# Designing a minibinder for a Listeria grayi NUDIX hydrolase

The target is a NUDIX-family hydrolase from Listeria grayi.

Target sequence: MNTKKTKDDLAVSLTGGRLNIRVAAIIRRGDAVLVSKWGEDISLIGGRVVFGEDTEAAVIREVFEETGLRAHTAHFRAVVENFYTYEAKRCHEYLFIYEMAVDDDNIESTAIDFDKQELFWLEKEKWELLQPSVIRVILQTKHKGIMHFIN

Starting binder: MEELFEEKKEEMAELFYLLAKEGAFTEHNADIVLEGISEELLENGFSIDSVVKVILEAGELFIPVIAKNEESKEKLKELFEEMAEEFREEYLKQ

Predicted starting complex, target first:
């Protein structure tokens, strides 16, 4: 079994800061979406793209690695250009967001105790808690066109 | 049918507000929101003219919330009029 430890993430240190290429998955169950909570941050399931891997493959892999869910479809929904500061370094991030249908949505919310990561279904009434906040627009839009955001 | 009209008008305005709040109210993103809501209205039996009205009235809800001055208010009004006209023209060509 290959692990992500043996692969090069697309995270590059540059003179002006850091470049990251990441993916995220929208996985729905009724009026809820699957999220990961890390500390106080609530976000979609996702991770960094590995060198040589396209973004569709990356999001399928990240979902399986983090949740055990196997996706049978992945539809590209948006790209987000994120500009932020982390640990005193400027970060420039490209985030590719896919809407995915999975074979089995019987995931129980789990706390990964004291590692502060937990997976759970976030109800529509609480979607304002999601980061980045533009994801709420994507979740609420019925048309499947590919949105573009610059944060 | 009048309830759905008001609901979708408010939904469109809210989505445009969310886009603007995130600095993402662009013609591209706005068109996606507009197309999604317009398709739903058409599927529920609304006429082209009714959808045009929803677009314009969503603008009337959205613009006062976001416009910083009279200049931006006028530019936003022109944008909504343009989006409504483009919608009408797109469906007349089909």
């Amino acid at each position: 079994m290959n692990t992500k430890k043996t692969k090069d993430d697309l995270a590059v240190s540059l003179t002006g800061g850091r470049l990251n290429i990441r993916v995220a998955a929208i996985i729905r169950r009724g009026d809820a979406v699957l999220v990961s909570k890390w500390g106080e941050d609530i976000s979609l399931i996702g991770g960094r793209v590995v060198f040589g891997e396209d973004t569709e493959a990356a999001v399928i892999r990240e979902v399986f690695e983090e949740t055990g869910l196997r996706a049978h479809t992945a539809h590209f929904r948006a790209v987000v250009e994120n500009f932020y500061t982390y640990e005193a370094k400027r970060c420039h991030e490209y985030l590719f967001i896919y809407e995915m249908a999975v074979d089995d949505d019987n995931i129980e919310s789990t706390a990964i105790d004291f590692d502060k990561q937990e997976l759970f279904w976030l109800e529509k009434e609480k979607w304002e808690l999601l980061q980045p906040s533009v994801i709420r627009v994507i979740l609420q839009t019925k048309h499947k066109g590919i949105m573009h955001f610059i944060n | 049918m009048e309830e759905l009209f008001e609901e979708k008008k408010e939904e469109m305005a809210e989505l445009f507000y969310l886009l603007a709040k995130e600095g993402a109210f662009t013609e591209h993103n706005a068109d996606i929101v507009l197309e999604g809501i317009s398709e739903e209205l058409l599927e529920n039996g609304f006429s082209i003219d009714s959808v045009v009205k929803v677009i314009l009235e969503a603008g009337e809800l959205f613009i006062p919330v976001i416009a910083k001055n009279e200049e931006s208010k006028e530019k936003l009004k022109e944008l909504f009029e343009e989006m409504a006209e483009e919608f009408r023209e797109e469906y007349l060509k089909q």

Every structure and every change in binding described here is a computed prediction, not a measurement.

## L15A+L18G+N29T

In the binder's first helix, L15 rests against target V137 and Q140, and L18 against target R136 and V137. In its second helix, N29 touches target M147 and hydrogen-bonds to the backbone of target H148. How does L15A+L18G+N29T rate as a modification?

Very harmful, by prediction, so the starting design remains the baseline. The mutant finds no reliable placement. Shrinking the leucines probably uncovers target V137, and threonine may miss the backbone bond, but the effects cannot be separated.

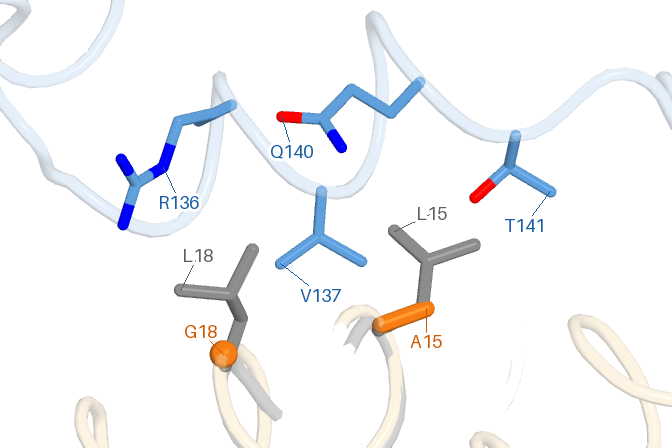
L15A and L18G, overlaid on the earlier pose near R136, V137 and Q140, with old side chains gray, new ones orange and target residues blue. Dashes in these pictures mark polar contacts in a single prediction; the discussion ignores those that don't recur across predictions.

## E22T+N29S

Binder E22, in the first helix, hydrogen-bonds to target S133 and also touches target V134, while N29 holds the target's strand. What is the effect of E22T+N29S?

Strongly unfavourable: predicted binding suffers, and no convincing complex emerges. Both replacements are polar but shorter, so they may fall short of their partners.

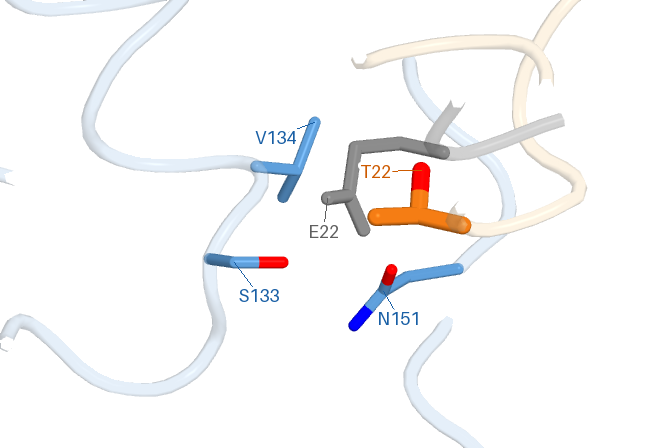
E22T beside target S133, V134 and N151.

## N29V

Suppose N29V alone is swapped in, at the binder's contact with target M147 and H148. Would that be an upgrade?

No, a large predicted downgrade, with no dependable pose. Valine's side chain cannot hydrogen-bond, which suggests that asparagine's amide anchors the binder to the strand's backbone.

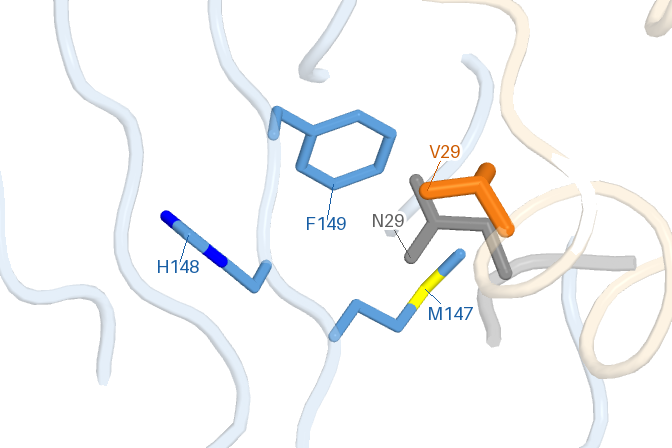
N29V beside target M147, H148 and F149.

## L18T

Binder L18 lies against R136 and V137 on the target's helix. Would L18T be a step backward?

No, it is a predicted step forward and becomes the baseline. T18 touches target S133 and V137. Binder H28 trades its bond to the backbone of target I146 for bonds to target H148 and contact with I150. Binder N29 now meets target F149 and the I150 backbone. The smaller side chain may let the binder settle further along the strand.

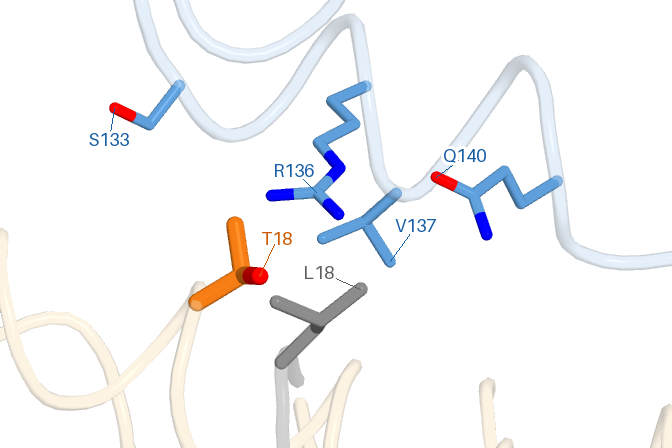
L18T among target S133, R136, V137 and Q140.

## H28N+V33I+V52T

Binder H28 now grips target H148 and I150. V33, also in the second helix, grazes target V137 and T141, while V52 in the third has no lasting contact. How does H28N+V33I+V52T rate?

Most likely very harmful. The binder shifts: N28 bonds to the backbone of target I146, I33 meets target M147, and N29 slips back to the target's H148 backbone. Losing the histidine ring could explain the slide, though the other swaps may contribute.

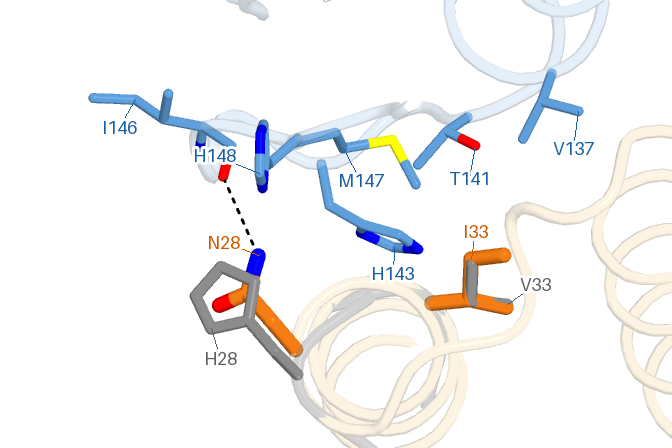
H28N and V33I near target I146, M147 and H148, with the old binder overlaid on the new pose.

## L15Y+L19R

Binder L15 covers target V137 and Q140, and L19, a turn along, covers target V137 and F149. What does L15Y+L19R do to binding?

Predicted binding suffers badly, and the mutant cannot be placed reliably. A bulky tyrosine and a charged arginine probably fit poorly on this greasy patch.

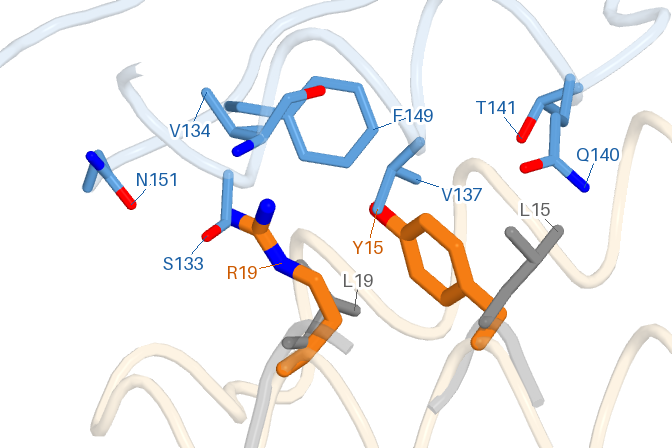
L15Y and L19R, overlaid on the earlier pose near target V137, Q140 and F149.

## E14M+H28Q+E40N

Binder E14, in the first helix, forms a salt bridge with target R136, and E40, in the second, forms one with target K142. H28 holds target H148 and I150. Would swapping in E14M+H28Q+E40N be an upgrade?

No, the prediction is a steep downgrade with no trustworthy pose. The acids and the histidine ring disappear together, and any of these losses could matter.

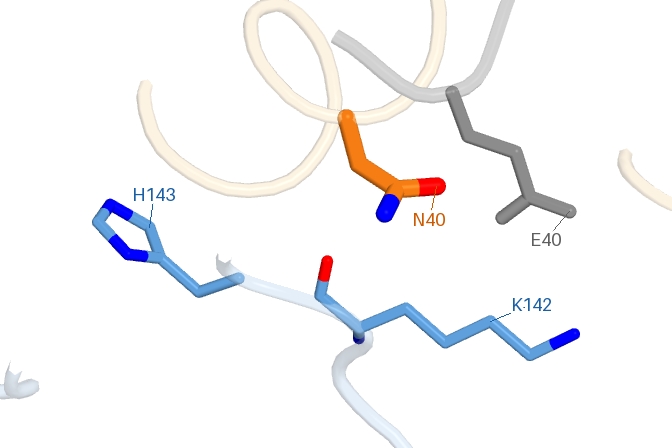
E40N, overlaid on the earlier pose near target K142 and H143.

## E14L+V33K+E43Q

Binder E14 pairs with target R136, and E43, in the second helix, with target K144. V33 just brushes target V137 and T141. Would E14L+V33K+E43Q be a step backward?

Yes, predicted binding worsens sharply, and no clear pose survives. Plausibly, neutralising the acids weakens attraction to this basic surface, while lysine brings charge into a largely nonpolar spot.

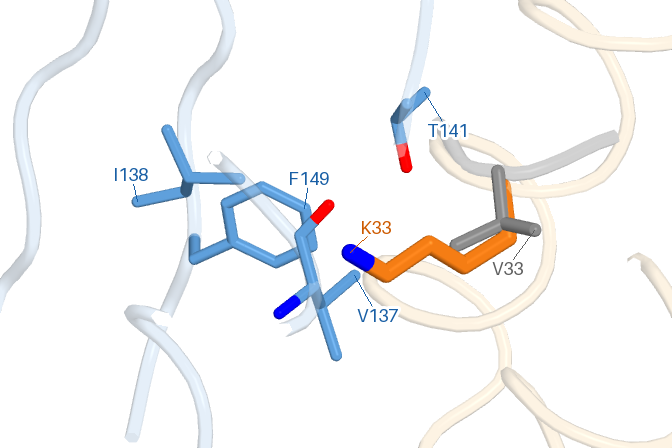
V33K, overlaid on the earlier pose near target V137, T141 and F149.

## E14D+I32P

Binder E14 bridges to target R136, and I32, in the second helix, sits against target M147 and F149. How does E14D+I32P rate?

Beneficial, most likely, and both swaps join the baseline. D14 keeps the salt bridge. P32 keeps isoleucine's partners and adds target H143, against which binder E35 now also rests. Proline often disrupts helices, but its compact ring may allow a closer fit here. Neither swap can be credited alone.

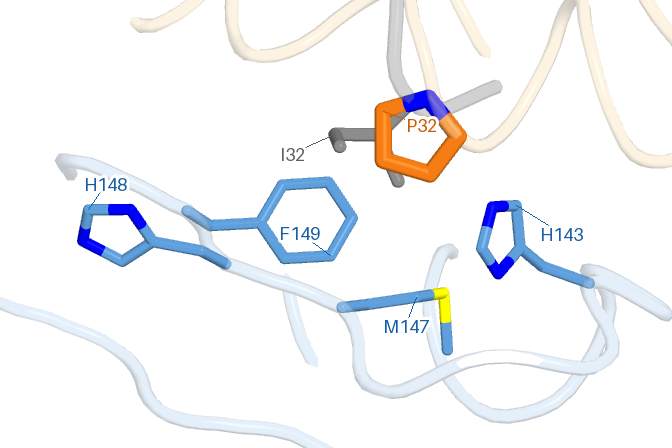
I32P against target H143, M147 and F149.

## A24L

Binder A24, in the loop between the first two helices, touches target N151. What is the effect of A24L?

Strongly unfavourable, according to the prediction. L24 still touches target N151, but binder E22 loses its bond to target S133, and binder P32 and E35 no longer nestle against target H143. In this baseline, the added bulk may nudge the binder out of position.

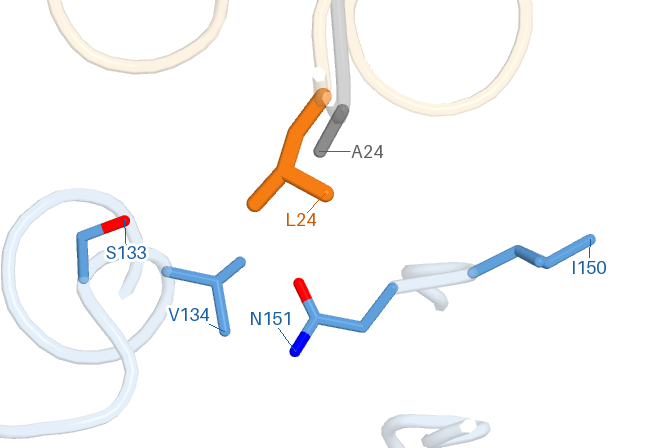
A24L near target S133, V134 and N151.

## E35D+E40S

In the binder's second helix, E35 hydrogen-bonds to target H143, and E40 pairs with target K142. Suppose E35D+E40S is swapped in: is that an upgrade?

No, a predicted downgrade. D35 touches target H143 without the hydrogen bond, and S40 makes no lasting contact. Reaching this target loop seems to take longer side chains.

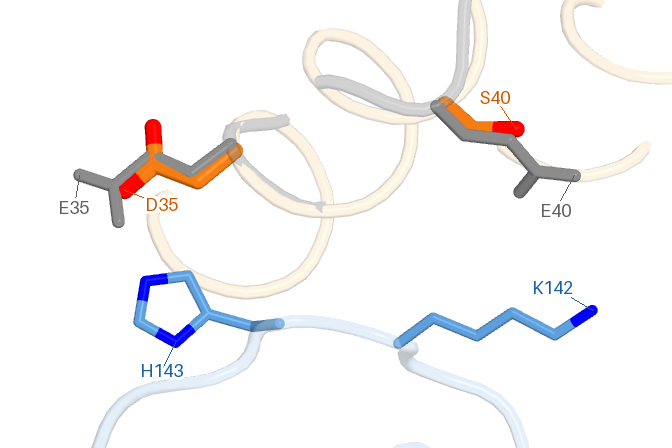
E35D and E40S beside target K142 and H143.

## K21Q+N29V+E35I

Binder K21, in the first helix, skims target S133. N29 meets target F149 and bonds to the I150 backbone, while E35 bonds to target H143. Would K21Q+N29V+E35I be a step backward?

Yes, a long one in the prediction, leaving no credible pose. N29V was damaging alone and may suffice here, although I35 also cannot hydrogen-bond through its side chain.

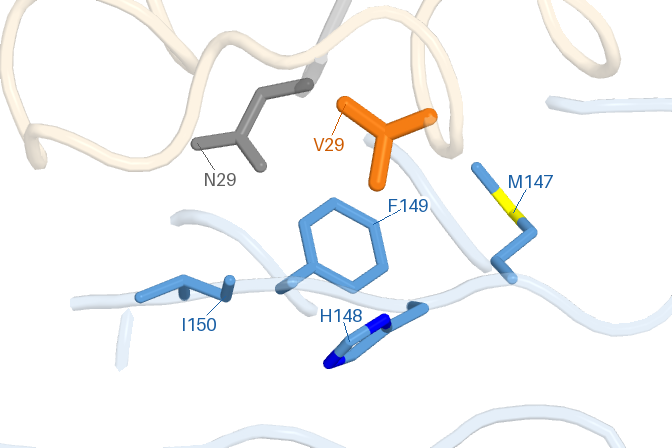
N29V near target H148, F149 and I150.

## G36A

Binder G36, in the second helix, lies at the fringe of target K142 and H143. How does G36A rate?

Neutral, most likely, so the baseline keeps glycine. A36 presses against both residues and binder E39 reaches target K144, but binder E40 loses its salt bridge to target K142. Gains and losses appear to cancel.

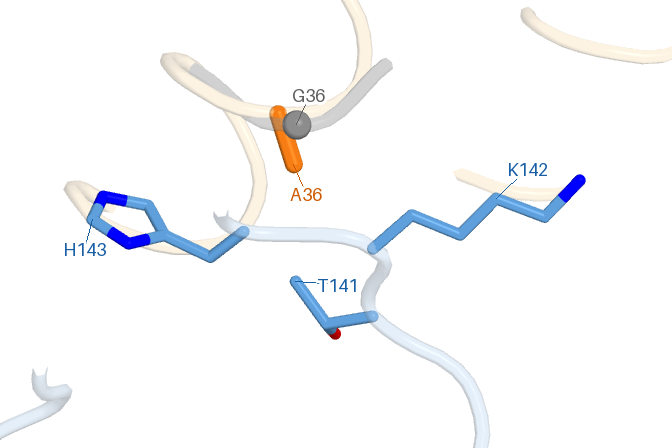
G36A beside target T141, K142 and H143.

## T18M+A24L+D31N

Binder T18 touches target S133 and V137 and, in this baseline, hydrogen-bonds to target R136. A24 touches target N151, and D31, in the second helix, has no steady partner. What is the effect of T18M+A24L+D31N?

Favourable: predicted binding improves, and all three swaps enter the baseline. M18 lies along target R136, L24 reaches target V134 as well as N151, and N31 stays free.

There are costs. The binder loses D14's salt bridge, L15's contact with target Q140 and E22's bond to target S133, and its K21 approaches the like-charged target R136. New nonpolar contact may outweigh these, though the contacts do not settle it. Since A24L hurt alone, its effect seems to depend on the accompanying swaps.

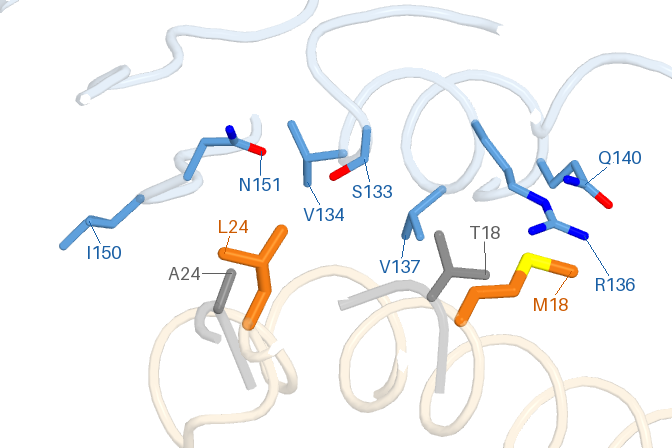
T18M and A24L near target V134, R136 and N151.

## L4F+M18I+P32V

Binder L4, early in the first helix, has no regular target contact. M18 rests on target R136, and P32 on target M147 and F149. Would swapping in L4F+M18I+P32V be an upgrade?

No, a predicted downgrade. F4 stays free, I18 adds target V137, V32 keeps proline's partners, and binder V33 gains target F149. However, the binder loses H28's bond to the side chain of target H148, E35's bond to target H143 and E43's bridge to target K144. The β-branched replacements may disturb that polar alignment.

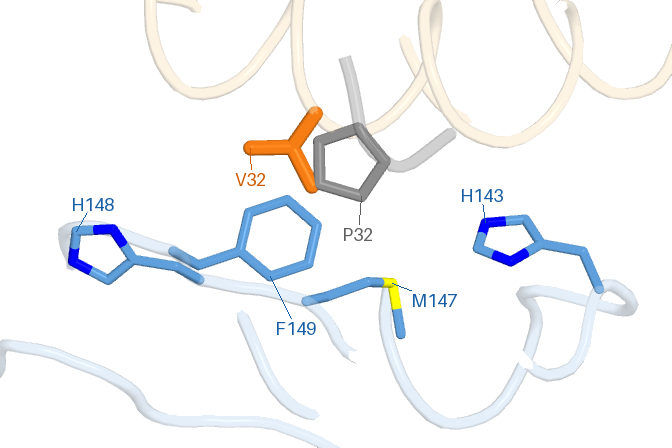
P32V near target H143, M147 and F149.

## What this target wants

The best design carries E14D+L18M+A24L+D31N+I32P. It has a confidently modelled interface and is predicted to bind far better than the start.

Final binder: MEELFEEKKEEMADLFYMLAKEGLFTEHNANPVLEGISEELLENGFSIDSVVKVILEAGELFIPVIAKNEESKEKLKELFEEMAEEFREEYLKQ

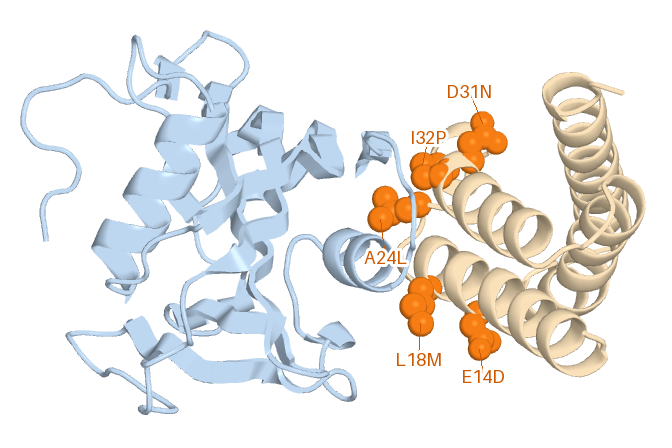
The final complex, with the target pale blue, the binder pale orange and the side chains that differ from the start as orange spheres.

Along the target's H148–I150 strand, the predictions favour asparagine at binder position 29 and histidine at 28 for hydrogen bonding. Every mutant replacing either fares far worse, though only N29V is tested alone.

On the target's nonpolar patch, they favour leucines at binder positions 15 and 19 over V137, and compact proline at 32 against M147 and F149. Binder position 18 accepts threonine or methionine, while leucine at 24 is favoured only alongside M18 and N31.

At the rim, they favour long acidic side chains: binder E35 for target H143, E43 for target K144, and probably E22 near target S133. They argue against shortening or neutralising these, putting positive charge on the nonpolar patch, or trading hydrogen bonds along the strand for hydrophobic contact.